The target is the sulfur carrier subunit of molybdopterin synthase, from the Terrabacteria group: MSKNKTMPIIRIPTPLRPYVNGQGEVPVQGKTVAEVMQDLVTQFPSLRPHLYNSEGQLRPFVNLFLGADNVKELQGLETPLNETDTLILIPSIAGG

The starting design is a helical minibinder of 85 residues: NVIEEKTKFAASLSDDEYMVVWIILIILDEKGGEVTLENAEKYLDEVYNRVKRILKMIGKNIPVTKEMVLRYMRSILRKFEAVRQ

In silico complex, binder last:
């Protein structure tokens, strides 16, 4: 009775789907936002420069939502995730 | 034969410089496949002008040339075509 929904999922915006083989949702491993984002780019290395700069920092215009909450309003990258959570990746043009 | 230099070049961009790439990604996605590797130069003026307008709108004074925009367009379009084929 293995259930793939025991992992959090990252929802990928349309312009970035080519970098994740066209997938709209990617199952990831990790217990925090930081961990699942690192797992995402480990699974799909060509996505890394779109999310992280050369110093390994998440680019500030990459917004991450857990439900209706931007994670910046929670605990940021240290925000904990459950296996049923969906993290929504929404890049914005408005720079920080 | 895979070109690690292309990946290294993209990874070396600052957050501000990569903002240009992200703007182009959005523009090309909005056009829904209308822009291809073969016809990219036909759209260069339009994409370049939109990039400059958006950068001004968000207060970023990033120097942008048509050569840079075309290079980024082609890098993105190579990836789009590789996945869709």
């Amino acid at each position: 009775m293995s259930k793939n929904k025991t992992m959090p999922i990252i929802r990928i915006p349309t312009p970035l789907r080519p970098y994740v083989n066209g997938q709209g949702e990617v199952p990831v491993q990790g217990k925090t936002v930081a961990e699942v984002m690192q797992d995402l780019v480990t699974q799909f290395p060509s996505l890394r420069p779109h999310l992280y700069n050369s110093e390994g920092q998440l680019r500030p215009f990459v917004n991450l939502f857990l439900g209706a909450d931007n994670v910046k309003e929670l605990q940021g990258l240290e925000t904990p995730l459950n296996e049923t959570d969906t993290l929504i990746l929404i890049p914005s043009i408005a720079g920080g | 034969n895979v070109i690690e230099e292309k990946t290294k070049f993209a990874a070396s961009l600052s957050d501000d410089e990569y903002m240009v790439v992200w703007i182009i990604l959005i523009i090309l996605d909005e056009k829904g496949g209308e822009v291809t590797l073969e016809n990219a130069e036909k759209y260069l003026d339009e994409v370049y002008n939109r990039v400059k307008r958006i950068l001004k709108m968000i207060g970023k004074n990033i120097p942008v040339t048509k050569e840079m925009v075309l290079r980024y367009m082609r890098s993105i379009l190579r990836k789009f075509e590789a996945v869709r084929q």

The site on the target includes helical residues from Thr14 to Tyr19 and from Pro45 to Leu51, loop residues such as Asn53, Arg59, Pro60 and Phe61, and the nonpolar Val62, Leu89, Pro91 and Ile93. Every complex described here is modeled, so structures and binding outcomes alike are predictions, not measurements. Each variant is made from the best design so far, called the baseline, and compared with it.

## Variant 1: K6H and D29T

With K6H and D29T together, the design is far more likely to bind, by the model. The starting design cannot be placed reliably on the target, but this variant can. His6, in the binder's first helix, hydrogen bonds to target Tyr19 and rests against both that ring and His50. Thr29, in the second helix, meets target Thr14 and Pro15, a surface that probably suits a small neutral side chain better than a carboxylate. Neither mutation can be credited alone, and both enter the baseline.

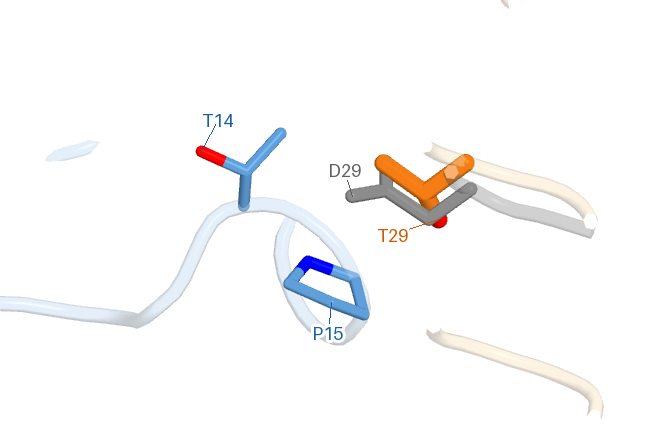
D29T beside target Thr14 and Pro15, with the old side chain in gray, the new one in orange and target residues in blue. Throughout, dashed lines are the polar contacts of just the one model drawn; the text goes by what most predictions agree on, which may be fewer bonds.

## Variant 2: T7V

T7V is predicted to be very harmful. Thr7, in the binder's first helix, lies against target Pro49, and with valine the model finds no dependable binding arrangement. Valine has nearly the same shape, with a methyl in place of the hydroxyl, so the hydroxyl may matter in a way the contacts do not reveal.

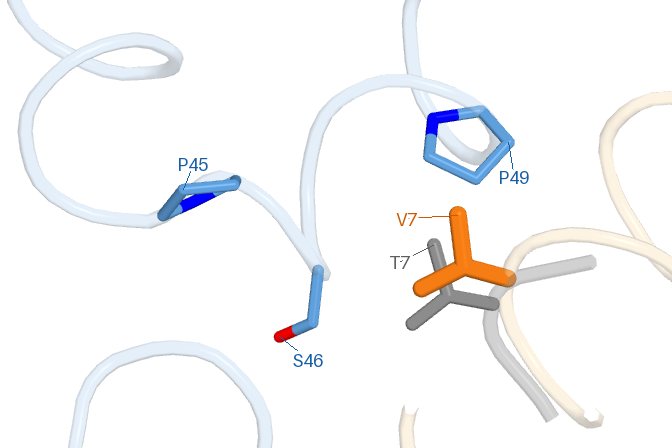
T7V with target Pro45, Ser46 and Pro49.

## Variant 3: D15H

The mutation D15H is predicted to destabilize the complex severely. In the baseline, Asp15 of the binder's second helix forms a salt bridge with target Arg59, hydrogen bonds to Asn53 and touches Pro60. Histidine lacks the negative charge, which may be why the variant has no well-defined placement.

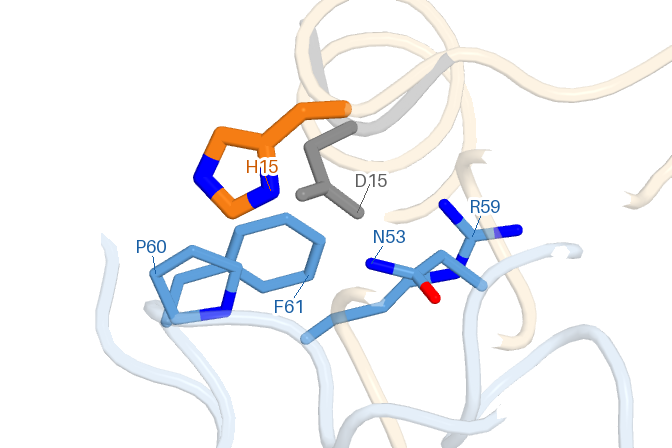
D15H superimposed on the baseline pose, with target Asn53, Arg59, Pro60 and Phe61.

## Variant 4: H6I and D15I

By the model, combining H6I and D15I makes binding far less likely, and no convincing complex emerges. Isoleucine can supply neither the hydrogen bond from binder His6 to target Tyr19 nor the polar links from binder Asp15 to target Asn53 and Arg59. Either loss, or both, could be responsible.

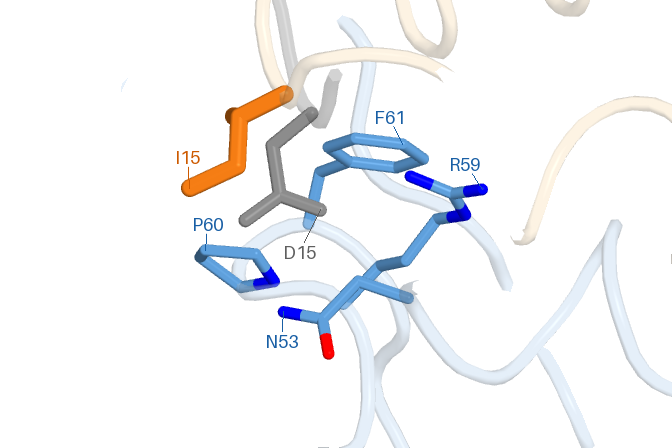
D15I overlaid on the baseline pose, near target Asn53, Arg59, Pro60 and Phe61.

## Variant 5: V83L

V83L is predicted to be harmful. Val83, in the binder's fourth helix, only grazes target Pro18, whereas the longer leucine settles against it. Closer contact does not explain the poorer outcome, and valine stays.

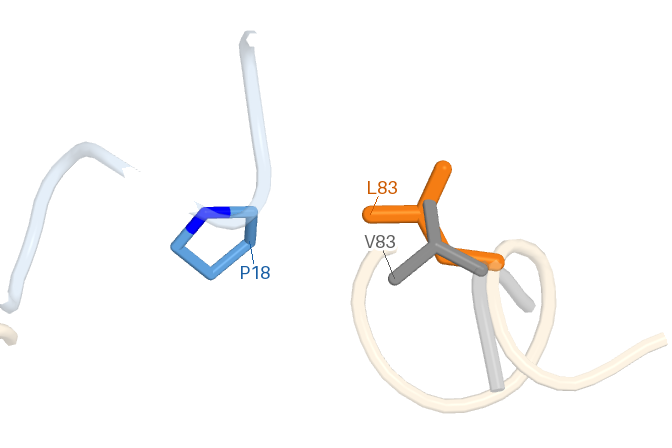
V83L next to target Pro18.

## Variant 6: Y18H

The Y18H variant is less likely to bind, by the model. Tyr18, in the binder's second helix, hydrogen bonds to target His50 and lies against His50, Arg59 and Phe61. Histidine keeps these contacts and adds a hydrogen bond to the backbone of target Pro49, while binder Trp22 gains one to the His50 backbone and reaches Phe61. However, binder Ala10, Ala11 and Trp22 lose their packing against target His50, Pro49 and Pro15, respectively. Those losses may outweigh the new hydrogen bonds, and the baseline is unchanged.

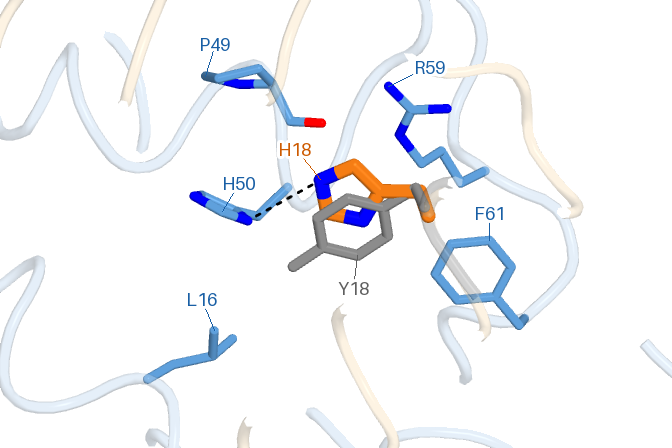
Y18H among target Leu16, Pro49, His50, Arg59 and Phe61.

## Variant 7: D15N

A large destabilization is predicted for D15N, which leaves the binder's position uncertain. Asparagine matches aspartate in size and can still form hydrogen bonds, but it is neutral. This suggests that charge pairing with target Arg59 is a key contribution of binder Asp15.

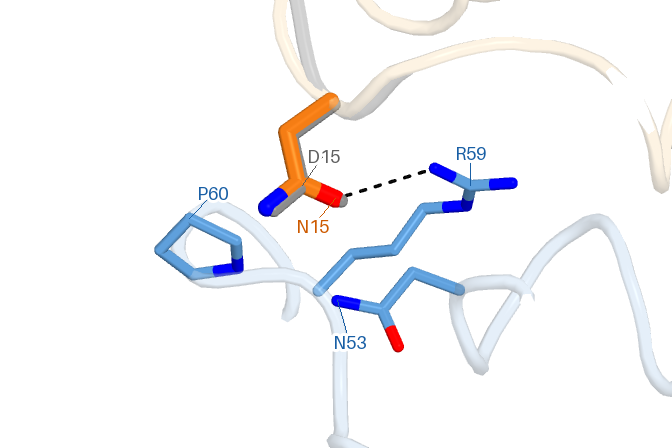
D15N with target Asn53, Arg59 and Pro60.

## Variant 8: L25V

L25V makes the design much less likely to bind, by the model. Leu25, in the binder's second helix, leans on target Tyr19, and the valine variant cannot be positioned with confidence. Valine is shorter and less favorable in helices, so it may fail to reach the ring or may weaken the helix.

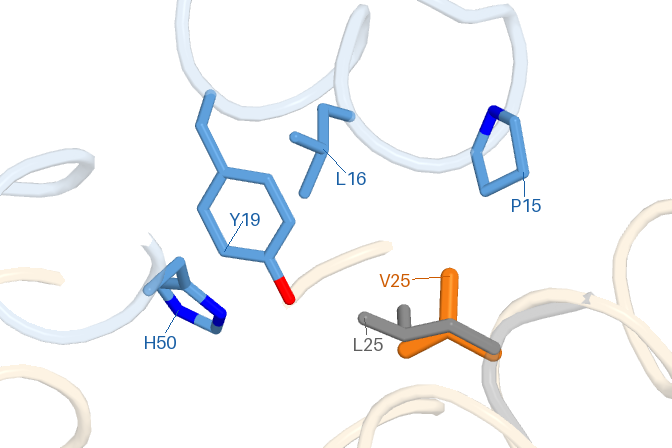
L25V laid onto the baseline pose, with target Pro15, Leu16, Tyr19 and His50.

## Variant 9: T7S

The prediction for T7S is strongly harmful, with no reliable complex. Serine keeps the hydroxyl of binder Thr7 but lacks its methyl group, which may be needed for packing against target Pro49.

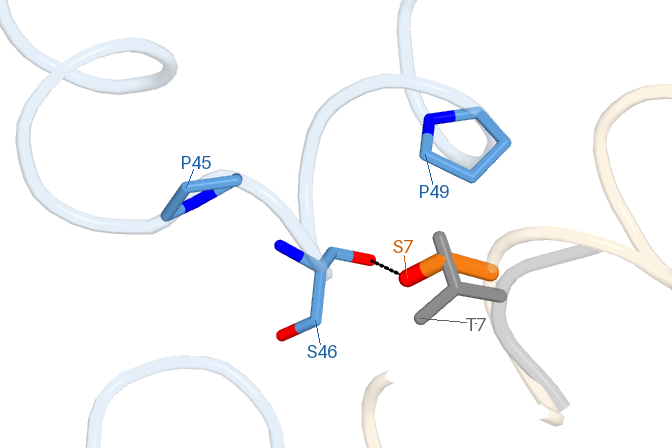
T7S near target Pro45, Ser46 and Pro49.

## Variant 10: T7N

T7N is predicted to destabilize the complex greatly, and the model again cannot settle on an arrangement. Asparagine is polar but longer and differently branched. Taken with valine and serine, it suggests that the binder needs both the shape and the hydroxyl of threonine beside target Pro49.

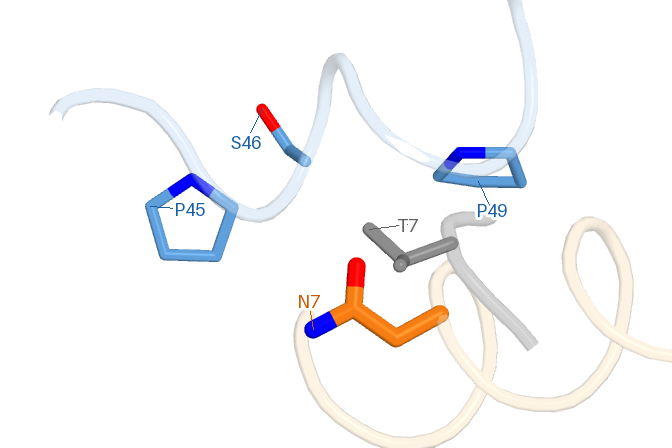
T7N alongside target Pro45, Ser46 and Pro49.

## Variant 11: Y18M

Y18M is predicted to be helpful and joins the baseline. Methionine gives up the tyrosine's hydrogen bond to target His50 but still fits against His50, Arg59 and Phe61. Binder Trp22 gains a hydrogen bond to the backbone of target His50 and contacts with Leu51 and Phe61, while binder His6, Ala10 and Ala11 lose links to target His50, Arg59 and Pro49, respectively.

A flexible side chain may let the tryptophan seat better. Its new hydrogen bond is unlikely to be the whole explanation, since that also appears with Y18H.

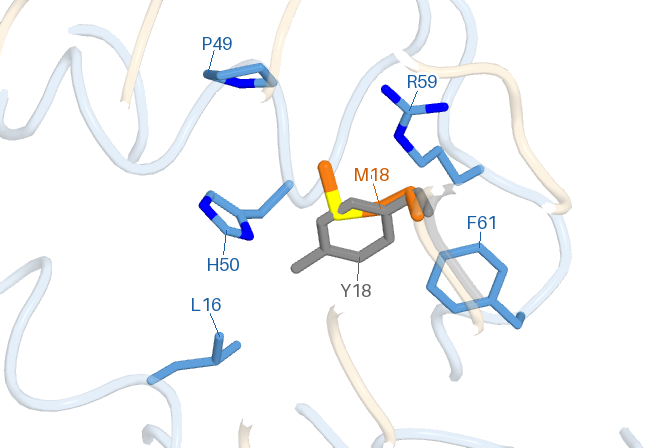
Y18M among target Leu16, Pro49, His50, Arg59 and Phe61.

## Variant 12: A10T

A10T is predicted to be harmless but offers no gain, so alanine is retained. Binder Ala10, in the first helix, touches target Pro49 and His50, and threonine touches only Pro49. Binder Ala11 regains target Pro49 as binder Trp22 loses target Leu89, and these shifts appear to cancel.

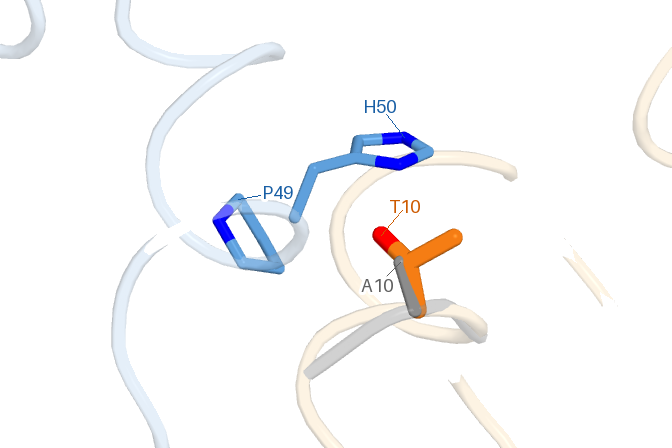
A10T beside target Pro49 and His50.

## Variant 13: I3H and I26T

Together, I3H and I26T leave the design far less likely to bind, by the model. Binder Ile3, in the first helix, only brushes target Ser46, and histidine there makes no lasting contact. Binder Ile26, in the second helix, sits against target Pro15 and Ile93, which the smaller, more polar threonine hardly reaches. Binder Ala10, Trp22 and Thr29 also lose contacts. Weaker nonpolar packing at position 26 is a plausible cause, though the mutations are not separated.

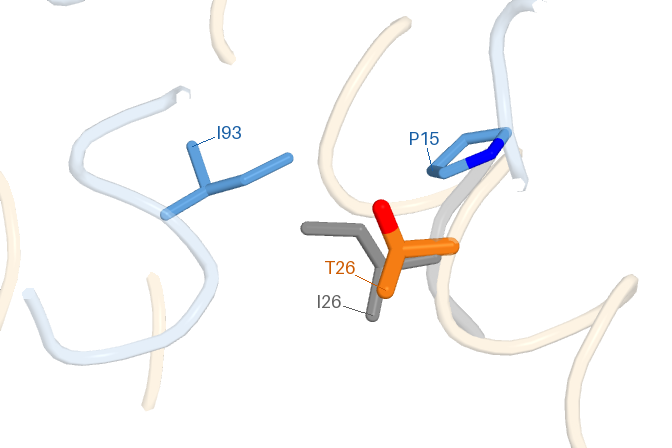
I26T with target Pro15 and Ile93.

## Variant 14: D15E

D15E is predicted to be highly harmful. Glutamate keeps the salt bridge with target Arg59 and adds a hydrogen bond to Asn53 that the current baseline lacks, while binder Trp22 reaches target Ile93. But the contact with target Pro60 disappears, as does the backbone hydrogen bond between binder Leu13 and target Arg59. Charge alone seems insufficient: the extra methylene may upset the fit against this target loop.

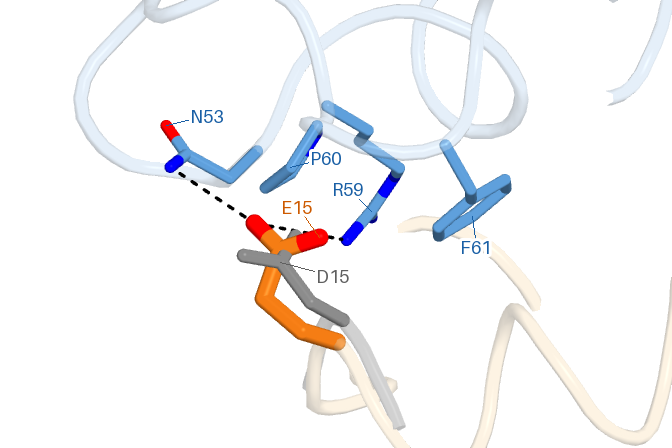
D15E near target Asn53, Arg59, Pro60 and Phe61.

## Variant 15: K79Y

K79Y is predicted to stabilize the complex and is carried forward. Lys79, in the binder's fourth helix, contacts target Tyr19 and hydrogen bonds to Ser46. Tyrosine preserves both interactions and adds packing against target Pro18 and Ser46. Its broad ring probably covers this surface better while still offering a polar tip.

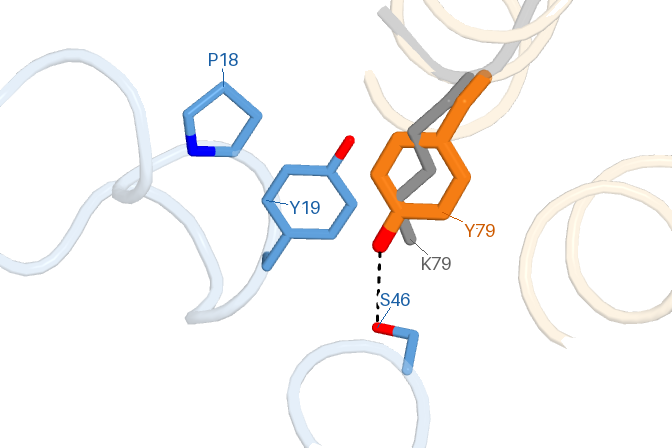
K79Y with target Pro18, Tyr19 and Ser46.

## Variant 16: L25F and I26V

The pair L25F and I26V is predicted to be very harmful. Binder Phe25 reaches target His50 as well as Tyr19, but the shortened Val26 nearly loses touch with target Pro15. Binder Trp22 also parts from target Val62 and Leu89, and binder Tyr79 from target Ser46. Added bulk beside a new gap may shift the binder, though the share of each mutation is unclear.

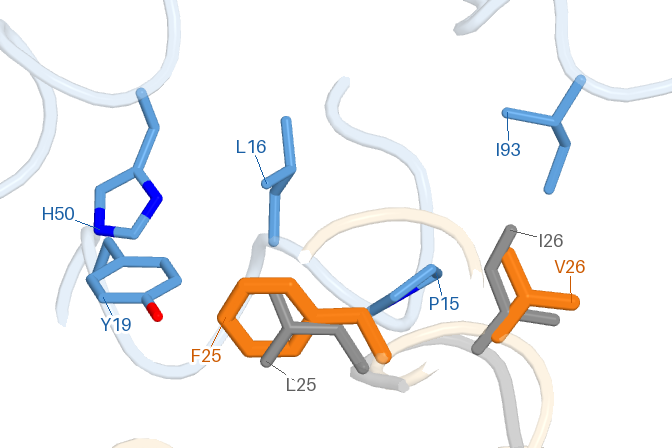
L25F and I26V with target Pro15, Leu16, Tyr19, His50 and Ile93.

## Variant 17: L25D

With L25D, binding becomes much less likely, by the model. Aspartate touches target Pro15 instead of Tyr19. Although binder His6 gains a hydrogen bond to target His50, binder Ala10, Thr29 and Tyr79 each lose packing. Burying a charge against this largely nonpolar patch is probably costly.

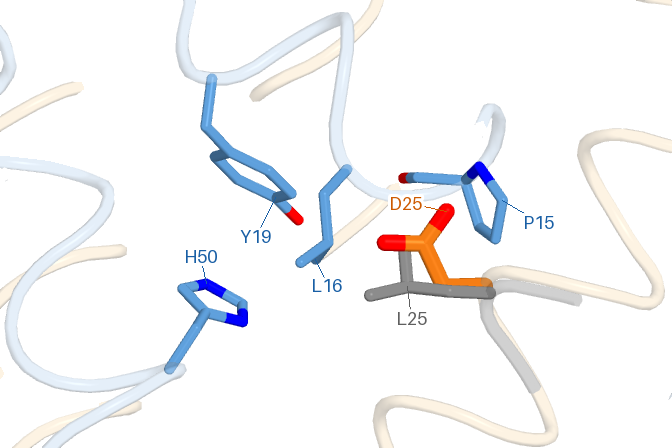
L25D among target Pro15, Leu16, Tyr19 and His50.

## Variant 18: L13E and W22M

Severe destabilization is predicted when L13E and W22M are combined, and no trustworthy placement remains. Leu13, in a binder loop, makes a backbone hydrogen bond to target Arg59. Binder Trp22, in the second helix, nestles among target Leu16, Leu51, Phe61, Val62, Leu89 and Pro91 and hydrogen bonds to the His50 backbone. Methionine has neither the large ring nor its NH donor, making W22M the likelier cause, but L13E may contribute.

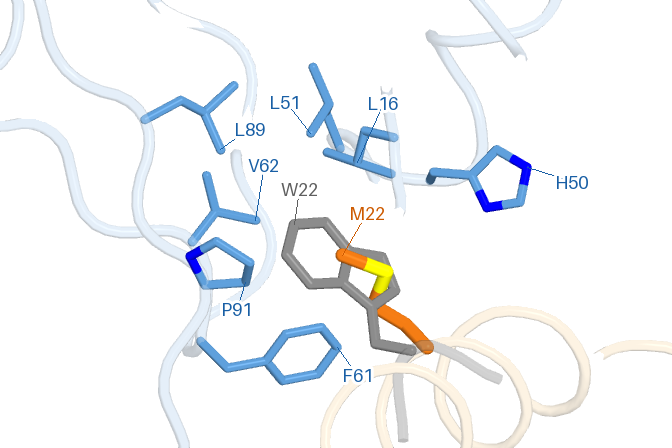
W22M with target Leu16, His50, Leu51, Phe61, Val62, Leu89 and Pro91.

## Variant 19: L25F

On its own, L25F is predicted to be strongly harmful. Phenylalanine keeps the contact with target Tyr19 and adds Pro15, Leu16 and His50, yet binder Thr29 loses its packing against target Pro15, and binder Tyr79 against target Ser46. The ring may wedge the surfaces apart, and it could account for the outcome of variant 16 even without I26V.

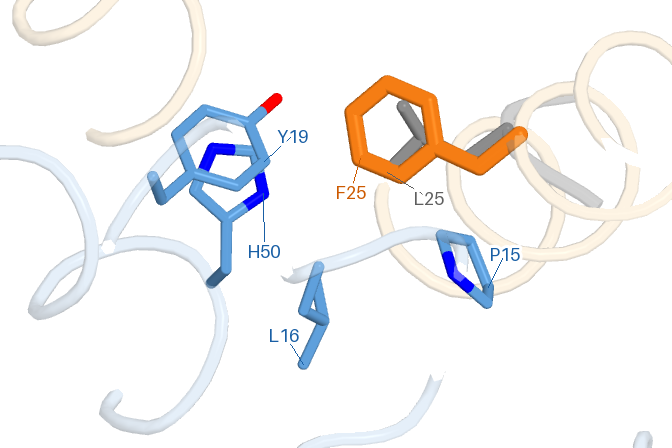
L25F beside target Pro15, Leu16, Tyr19 and His50.

## What the target favors

The best design carries K6H, D29T, Y18M and K79Y and is far more likely to bind than the start, by the model. Its sequence is: NVIEEHTKFAASLSDDEMMVVWIILIILTEKGGEVTLENAEKYLDEVYNRVKRILKMIGKNIPVTKEMVLRYMRSILRYFEAVRQ

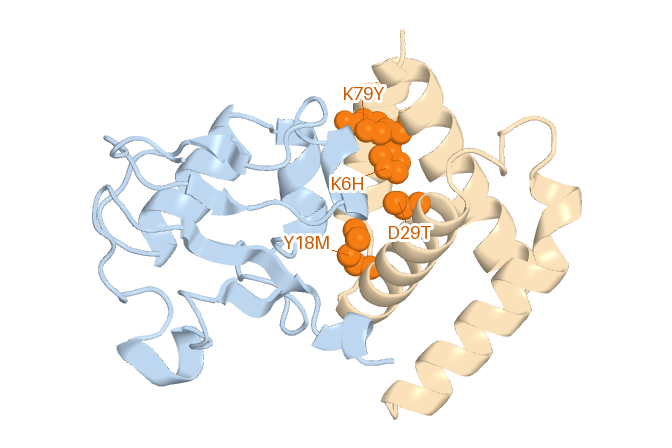
The final complex, with the target in pale blue, the binder in pale orange and side chains that differ from the start as orange spheres.

The predictions favor an interface centered on the binder's second helix. Binder Trp22 fills the nonpolar pocket around target Leu51 and Phe61, with methionine preferred to tyrosine or histidine at binder position 18. Binder position 25 favors leucine against target Tyr19 over a shorter, aromatic or charged residue. Binder Ile26 and Thr29 cover target Pro15, while binder Met19 and Ile58, never varied, meet target Ile93.

Around this core, the predictions favor closely fitted polar groups on the binder: aspartate at 15 to pair with target Arg59, threonine at 7 against target Pro49, and tyrosine at 79 across target Pro18, Tyr19 and Ser46. Binder His6, favored in combination with Thr29, supplies a hydrogen bond to target Tyr19.

The modeled outcomes argue against even conservative substitutions at binder positions 7, 15 and 25. They also discourage adding bulk merely to gain contact, since the larger side chains at binder positions 25 and 83 touch more of the target yet are predicted to make binding less likely.